Biochemist: The target is a DUF5615 domain-containing protein from Bacteroidota, possibly just one domain of it. Our starting point is a 71-residue minibinder.

Target: MKALCDVHIAFKVVYFLQKNGIETKHVNELPNGCFTADPEICDFADQGDYVMITKDADFLDSFLLQKSPRKLLKINLGNITTSRLIAILEENIDYLKSFFETNEGCIEIYSDRIFAYKPN

Starting binder: MLKREEALELIREFAKSSGMTIYKMFESKNSLRVILLDEKNGKMIMIYVRFDENGEVDPDAFNVFEVVEVQ

Computed backbone of the complex, before any changes:
């Protein structure tokens, strides 16, 4: 599993994922940094087989409409601390790795549940 | 073309005829996501519908997904 974190994901999350053996990049590391257009981010993720990690509904809409990015983790936790986000990711890290190593699809994380979507 | 109300009614009719219930629904200005549950076998699908600027279903943006709930 490889991950690409959106601009709104703190670098502390990037370091957590790397510590768990997940090759992880932040969008700020791309040639155009935080100004990288959404289609370019999706193309980079798909070409490199990255799971796109985002809070932005526009990436979810792109997955649901165009099936790109092919691997998406959508965070729906509102205004939580970075430490709380890391705790939730840590609790579910084995499932996330297993899902994205064997599937294209989307995982949505809510405070009380997780949904996984696979394209037909 | 179909408007949002008509699309939702067709989804309700499909669920009823297929032995499924609406488990979750997420609405936005431009889209409708409906998770249906077959209570007999626990299988879930999600129907995604996008609406154009006139509030009508975009025929190229009607998609169905397999769903798993993890808890």
């Amino acid at each position: 599993m490889k991950a690409l974190c959106d601009v709104h994901i703190a670098f502390k999350v990037v370091y957590f994922l790397q510590k768990n053996g997940i090759e992880t990049k932040h969008v700020n590391e791309l040639p155009n940094g935080c100004f990288t257009a959404d289609p370019e981010i999706c193309d980079f993720a798909d070409q490199g087989d990255y799971v796109m990690i985002t809070k932005d509904a526009d990436f979810l809409d792109s997955f649901l409409l165009q099936k790109s990015p092919r691997k998406l983790l959508k965070i729906n936790l509102g205004n939580i601390t970075t430490s709380r986000l890391i705790a939730i990711l840590e609790e579910n890290i084995d499932y996330l790795k297993s899902f994205f190593e064997t599937n294209e699809g989307c995982i949505e994380i809510y405070s009380d549940r997780i949904f996984a979507y696979k394209p037909n | 073309m179909l408007k949002r109300e008509e699309a939702l009614e067709l989804i309700r009719e499909f669920a009823k005829s297929s032995g499924m219930t609406i488990y979750k629904m997420f609405e936005s200005k431009n889209s409708l996501r409906v998770i249906l549950l077959d209570e007999k076998n626990g299988k879930m699908i999600m129907i995604y519908v996008r609406f154009d600027e006139n509030g009508e279903v975009d025929p190229d943006a009607f998609n169905v997904f397999e769903v798993v709930e993890v808890q």

Where is the site?

Structural biologist: It spans the target's strand from Arg113 to Lys118, neighbouring Glu108 and Tyr110, a helix bearing Asp61, Phe63, Leu64 and Leu65, and another bearing Asn92 and Tyr95. The binder's fourth strand pairs with that target strand. All structures and outcomes here are computed predictions, not measurements. We compare each variant with the reference, the best design so far.

Biochemist: In the binder's first strand, Tyr23 hydrogen-bonds to target Arg113 and packs on Phe115. In its second, Arg33 touches target Leu64 and forms a salt bridge with Glu108. How would Tyr23Leu/Arg33Leu fare?

Structural biologist: Likely worse than the starting design. Both leucines only graze the target, and neither can replace the polar bonds, which may explain the drop.

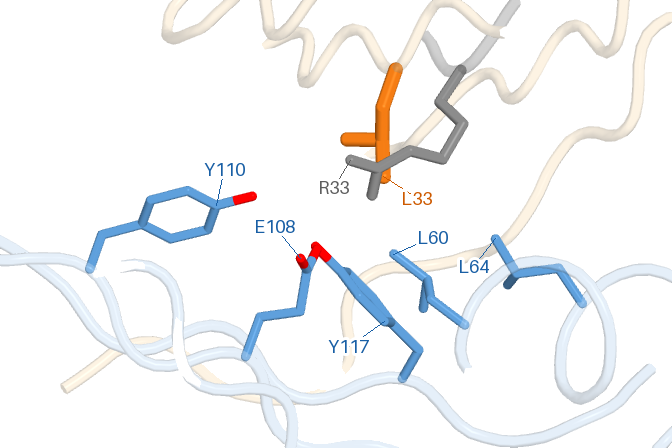
Arg33Leu near target Leu64, Glu108 and Tyr117, with the old side chain gray, the new one orange and target residues blue. Only one of the repeated predictions is pictured each time, with dashes for its possible hydrogen bonds; some don't hold up in repeat predictions, and the text doesn't count them.

Biochemist: Binder Arg50, in the third strand, touches target Leu65. In the fourth, Phe65 nestles among target Phe63, Leu64 and Tyr117 to Pro119, Glu66 pairs with Lys118, and Val67 touches Tyr117. Is Arg50Ser/Phe65Ile/Glu66Ile/Val67Ala predicted to bind more weakly or more strongly?

Structural biologist: Much more weakly, by prediction. No reliable bound arrangement emerges, so we cannot read new contacts. Losing the aromatic ring is one plausible cause.

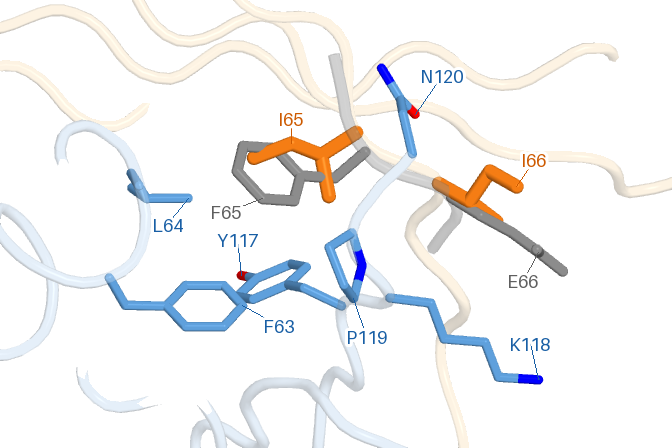
Phe65Ile and Glu66Ile near target Phe63, Leu64, Tyr117 and Lys118.

Biochemist: Binder Asn30 sits in a loop without steady target contact, while Val68 pairs its backbone with target Ala116. Does Asn30Lys/Val68Thr help, hurt or do neither?

Structural biologist: It is predicted to help greatly and becomes the reference. Thr68 keeps the pairing and Lys30 has no steady partner, so their contacts don't explain the gain. Elsewhere, binder Glu66 gains a salt bridge to target Lys118, while binder Asn63 loses its hydrogen bonds to the helix.

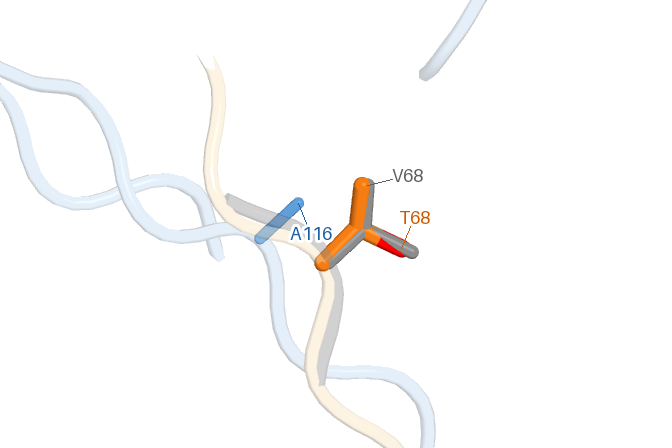
Val68Thr beside target Ala116.

Biochemist: Binder Arg50 rests on target Leu65, Asn63 and Val64 only brush the target, and Val70 touches Tyr95 and pairs with Ile114. Is Arg50His/Asn63Lys/Val64Ile/Val70Lys expected to hold on as well?

Structural biologist: Yes, and better, by prediction, so these substitutions carry forward too. His50 and Lys63 pack on target Leu65, while Ile64 remains marginal. Lys70 keeps valine's contacts and reaches target Asn92 with a hydrogen bond. Lysine's long stem and polar tip may suit that spot, though the credit is shared.

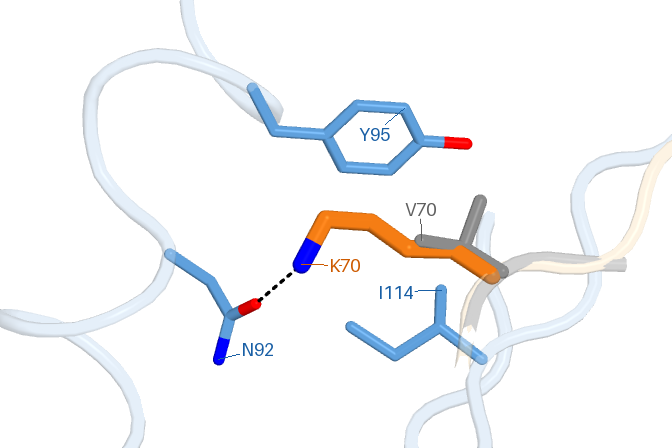
Val70Lys with target Asn92, Tyr95 and Ile114.

Biochemist: Binder Phe26 packs on target Tyr110, Tyr23 bonds to Arg113, Lys70 to Asn92, and Arg33 to Glu108 and now Tyr117. What is the impact of Tyr23Glu/Phe26Tyr/Arg33Gln/Lys70Glu?

Structural biologist: Strongly negative, most likely. Glu23 forms a salt bridge with target Arg113 and Tyr26 adds Phe115 packing. But Gln33 keeps only a hydrogen bond to Glu108, Glu70 loses Asn92, and binder Phe65 loses much of its packing. Those losses probably outweigh the gains.

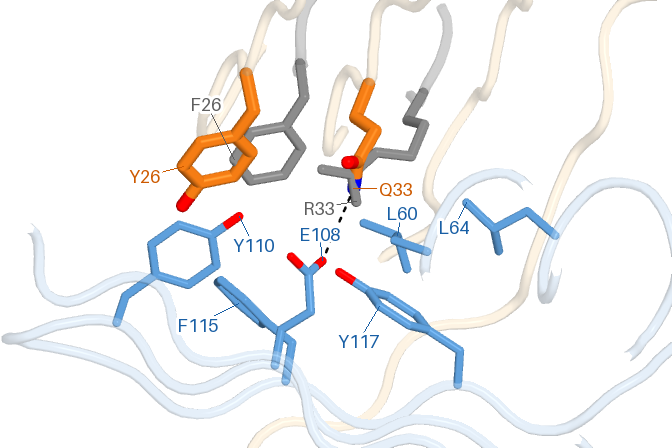
Arg33Gln and Phe26Tyr near target Glu108, Tyr110, Phe115 and Tyr117.

Biochemist: Binder Ile64 grazes target Asn120, and Phe65 packs on Phe63, Leu64, Lys118 and Pro119. How would Ile64Val/Phe65Tyr fare?

Structural biologist: Likely on par, so the reference stays. Val64 is equally peripheral. Tyr65 keeps the packing, adds target Tyr117 and hydrogen-bonds to Leu64's backbone. The ring seems to matter more than the hydroxyl.

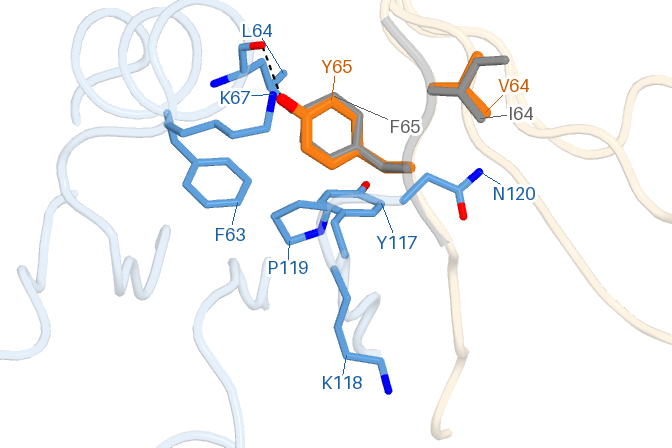
Phe65Tyr and Ile64Val near target Phe63, Leu64, Tyr117 and Asn120.

Biochemist: Binder loop residue Asn41 has no steady partner, His50 touches target Leu65, Phe65 sits between helix and strand, and Lys70 bonds to Asn92. Is Asn41Thr/His50Tyr/Phe65Tyr/Lys70Val predicted to be weaker or stronger?

Structural biologist: Far weaker, most likely. Thr41 stays clear, Tyr50 adds target Asp61 and Tyr65 packs much as before. Val70 loses Asn92, and binder Arg33 loses target Leu64 and Tyr117. Since Tyr65 is tolerated elsewhere, I suspect the other substitutions.

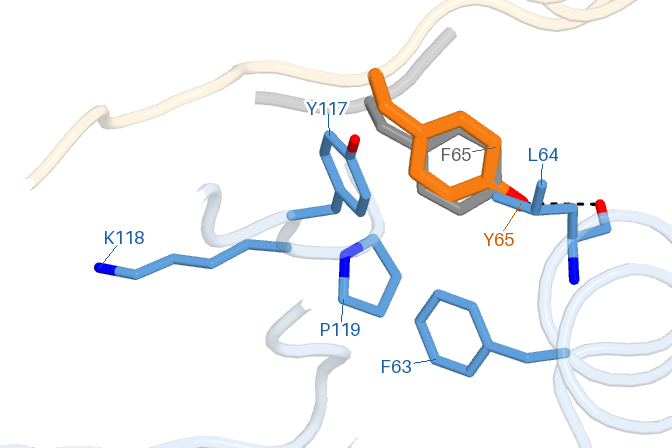
Phe65Tyr among target Phe63, Leu64, Tyr117 and Pro119.

Biochemist: Binder Lys24 lies near the like charge of target Arg113, Ile47 makes no steady contact, Lys63 touches Leu65, and Lys70 reaches Asn92. How do you rate Lys24Arg/Ile47Val/Lys63Leu/Lys70Val?

Structural biologist: It is expected to hurt badly. Arg24 gains a salt bridge to target Asp112 and Val47 stays clear, but Leu63 hardly reaches the helix and Val70 again gives up Asn92. That recurrence points toward Lys70 without isolating it.

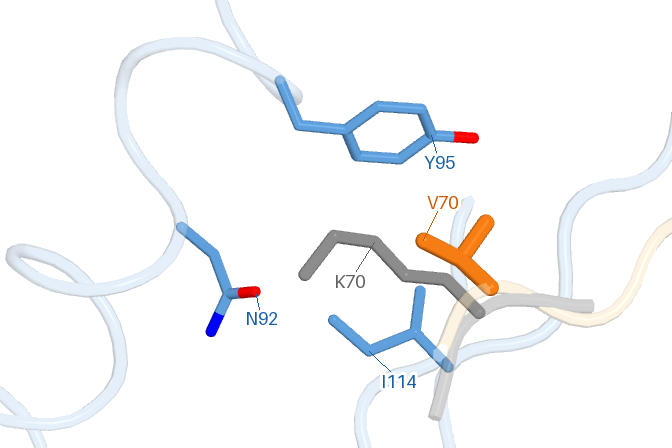
Lys70Val with target Asn92, Tyr95 and Ile114.

Biochemist: Binder Arg33 links target Leu64, Glu108 and Tyr117, and Phe65 spans Phe63 to Pro119. Is Arg33Tyr/Phe65Leu expected to hold on as well?

Structural biologist: No, far less well in the prediction. Tyr33 contacts target Leu60, Asp61 and Leu64 but abandons Glu108. Leu65 on the binder keeps only target Leu64, and binder Glu66 loses its backbone pairing. The aromatic ring may help hold the strands together.

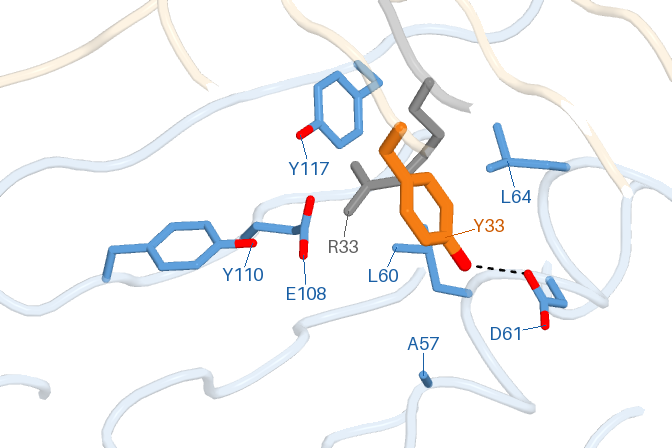
Arg33Tyr near target Leu60, Asp61, Leu64 and Glu108.

Biochemist: Binder Tyr48, in the third strand, hydrogen-bonds to target Asp61 and covers Leu64 and Leu65, while Ile64 skims Asn120. What is the impact of Tyr48His/Ile64Gln?

Structural biologist: Negligible, most likely. His48 still covers both leucines, and Gln64 makes a backbone hydrogen bond to target Asn120. The Asp61 bond is gone, so it looks dispensable or is compensated.

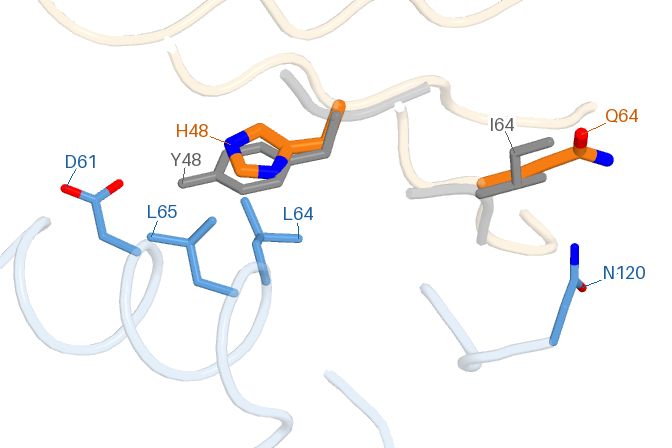
Tyr48His and Ile64Gln near target Asp61, Leu64, Leu65 and Asn120.

Biochemist: Binder Lys24 neighbours target Arg113, Phe26 touches Tyr110, Ser31 grazes Asp61, and Phe65 packs around Leu64 and Pro119. How would Lys24Arg/Phe26Met/Ser31Gly/Phe65Tyr fare?

Structural biologist: Likely level with the reference. Arg24 and Met26 pack on target Phe115, Gly31 stays marginal, and Tyr65 again bonds to Leu64's backbone. The first strand seems able to trade one nonpolar contact for another.

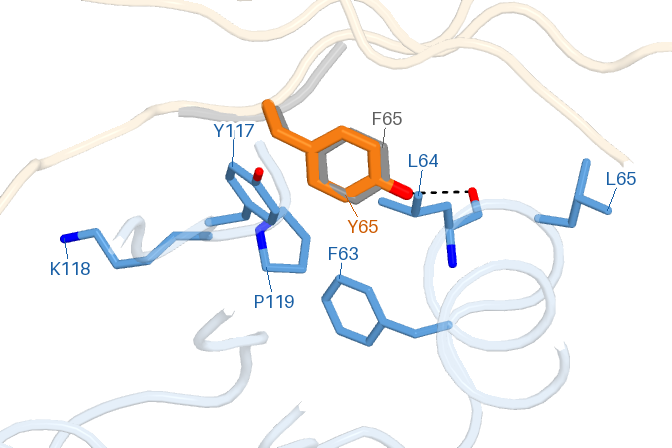
Phe65Tyr with target Phe63, Leu64, Tyr117 and Pro119.

Biochemist: Binder Ile35 touches target Phe115, Lys24 sits near Arg113, and Tyr48 and Phe65 both pack on Leu64. Is Lys24Glu/Ile35Met/Tyr48Ile/Phe65Asp modelled as weaker or stronger?

Structural biologist: Much weaker, by prediction. Glu24 forms a salt bridge with target Arg113 and Met35 adds Tyr117, but Ile48 and Asp65 scarcely touch anything. Stripping both rings from a greasy patch, and putting a charge there, probably costs too much.

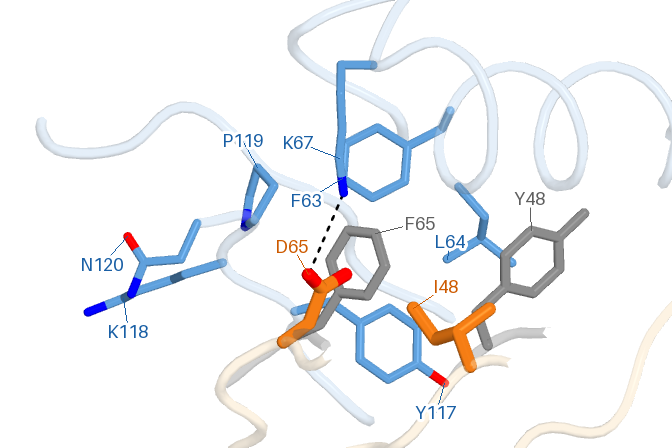
Phe65Asp and Tyr48Ile near target Phe63, Leu64, Lys118 and Pro119.

Biochemist: Binder Glu69 forms a salt bridge with target Arg113, near Lys24. Tyr48 covers the helix leucines and Lys70 reaches Asn92. Does Lys24Gln/Tyr48Leu/Glu69Lys/Lys70Arg help or hurt?

Structural biologist: It likely hurts a great deal. Gln24 hydrogen-bonds to target Arg113 and Leu48 keeps the leucine contacts, but Arg70 misses Asn92 and Lys69 loses the bridge. A positive charge near Arg113 plausibly suits position 69 poorly.

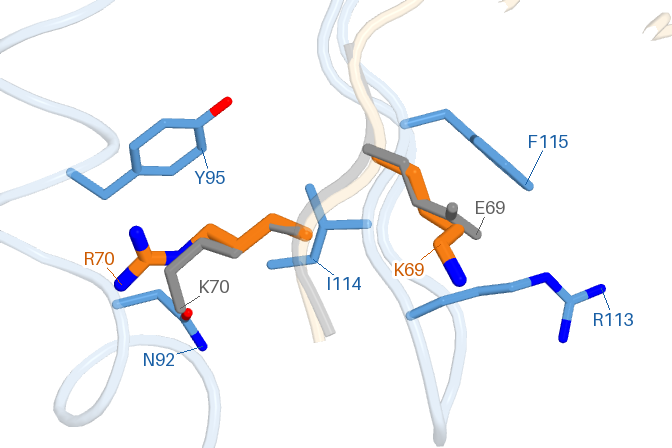
Lys70Arg and Glu69Lys near target Asn92, Tyr95, Arg113 and Phe115.

Biochemist: Binder Tyr48 contacts target Asp61, Leu64 and Leu65, and Glu69 contacts Arg113 and Phe115. Is Tyr48Pro/Glu69Ala expected to hold on as well?

Structural biologist: No, it is modelled as holding less well. Pro48 keeps only Leu64, and Ala69 touches its old partners without the charge pairing. Proline also fits strands poorly, so either substitution could be responsible.

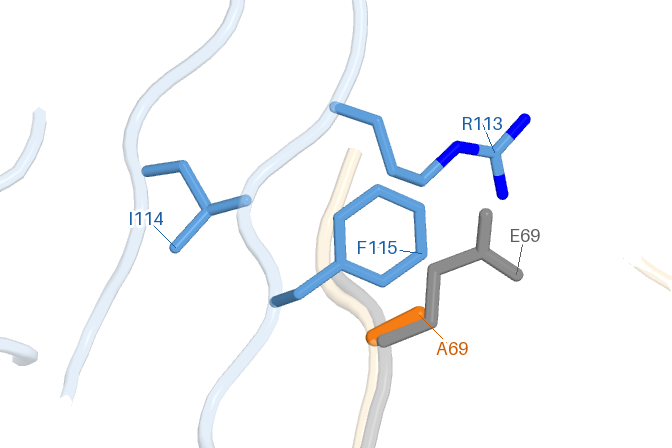
Glu69Ala beside target Arg113, Ile114 and Phe115.

Biochemist: Binder Val67 packs on target Tyr117, which Arg33 also binds along with Glu108 and Leu64. What is the impact of Arg33Val/Val67Leu?

Structural biologist: Very negative, most likely. Leu67 adds target Phe115, but Val33 has no steady contact and binder Phe65 loses some packing. Valine is presumably too short, and lacks the charge, to do arginine's job.

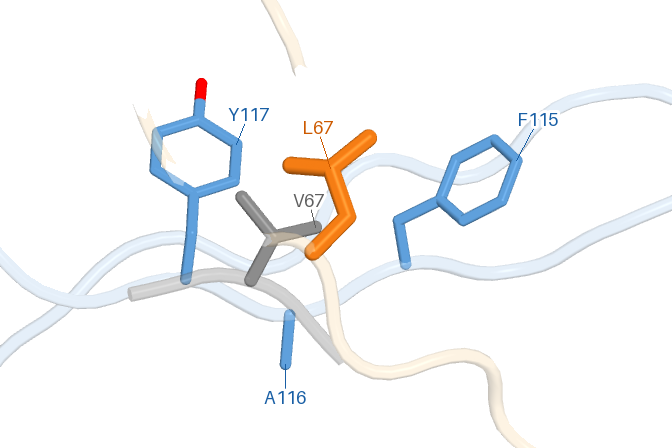
Val67Leu near target Phe115, Ala116 and Tyr117.

Biochemist: Binder Met46, in the third strand, touches target Leu64 and Tyr117. Glu66 holds Lys118 by backbone pairing and a salt bridge. How would Met46Ala/Glu66Arg fare?

Structural biologist: Likely about the same. Ala46 still touches Tyr117, while Arg66 keeps the pairing and bonds to target Pro119's backbone. That salt bridge appears replaceable.

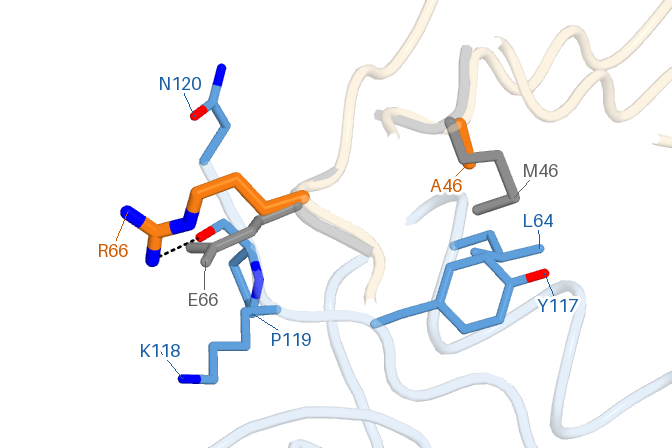
Glu66Arg and Met46Ala near target Leu64, Tyr117, Lys118 and Pro119.

Biochemist: With binder Tyr48 on target Asp61 and the leucines, and Glu66 on Lys118, is Tyr48Trp/Glu66Lys predicted to be weaker or stronger?

Structural biologist: Weaker, most likely. Trp48 covers the leucines without the Asp61 bond, and Lys66 keeps the pairing and touches target Asn120. Binder His50 loses target Leu65. As arginine is tolerated at 66, tryptophan's bulk crowding its neighbours is my tentative explanation.

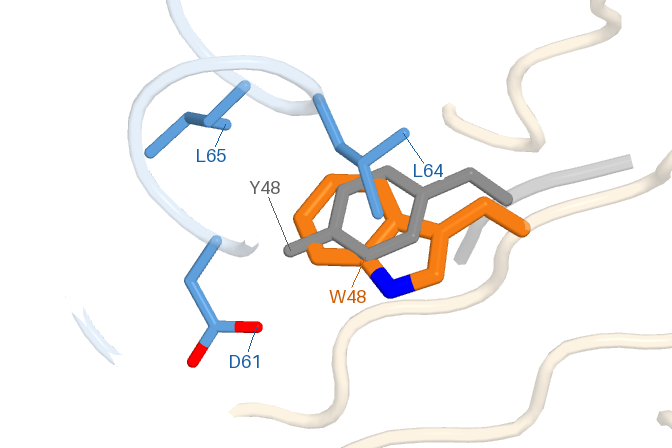
Tyr48Trp with target Asp61, Leu64 and Leu65.

Biochemist: Binder Arg33 reaches target Glu108 and Tyr117, and Phe65 lies against Phe63, Leu64, Lys118 and Pro119. How do you rate Arg33Asn/Phe65Val?

Structural biologist: It is predicted to hurt severely. Asn33 merely brushes the helix, Val65 touches only target Tyr117, and binder Glu66 again loses its backbone pairing. Both replacements seem too small for the gaps they must span.

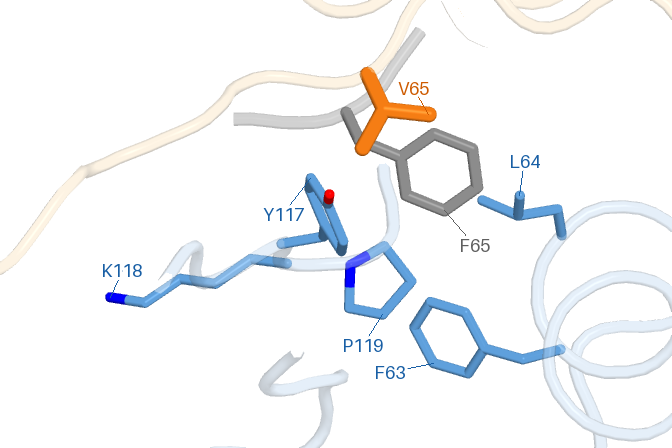
Phe65Val near target Phe63, Leu64, Tyr117 and Lys118.

Biochemist: Which design comes out best overall?

Structural biologist: The one carrying Asn30Lys/Arg50His/Asn63Lys/Val64Ile/Val68Thr/Val70Lys. It is predicted to bind far better than the start, with a confidently modelled interface.

Final binder: MLKREEALELIREFAKSSGMTIYKMFESKKSLRVILLDEKNGKMIMIYVHFDENGEVDPDAFKIFEVTEKQ

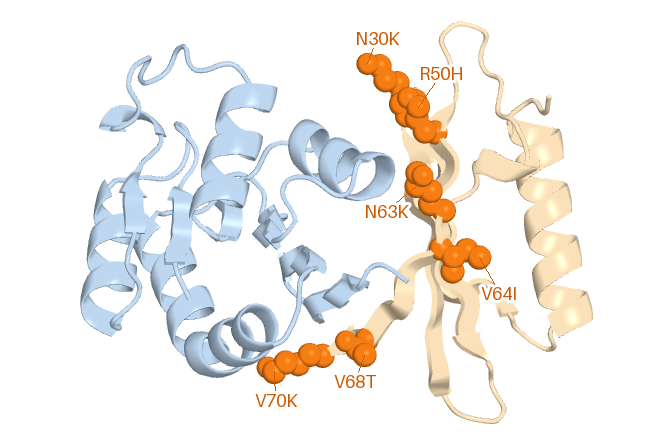
The whole final complex, with the target pale blue, the binder pale orange and side chains that differ from the start as orange spheres.

Biochemist: So what does this target want from a binder?

Structural biologist: The predictions favor an edge strand pairing with target Ile114, Ala116 and Lys118 through binder positions 70, 68 and 66. They favor phenylalanine or tyrosine at binder 65, between helix and strand, and tyrosine or histidine at 48, over the target's leucines. Binder Arg33 meets target Glu108, Glu69 meets Arg113, Lys70 meets Asn92 and Tyr95, and Tyr23 and Ile35 cover Phe115. Lys30 and Thr68 are worth keeping together, though their benefit is unexplained, while binder positions 26, 46 and 64 look more forgiving.

The predictions disfavor replacing Arg33 or Lys70, removing the ring at 65 or the acid at 69, and putting tryptophan or proline at 48. Every variant combines substitutions, so these remain inferences, but new contacts elsewhere do not appear to repay such losses.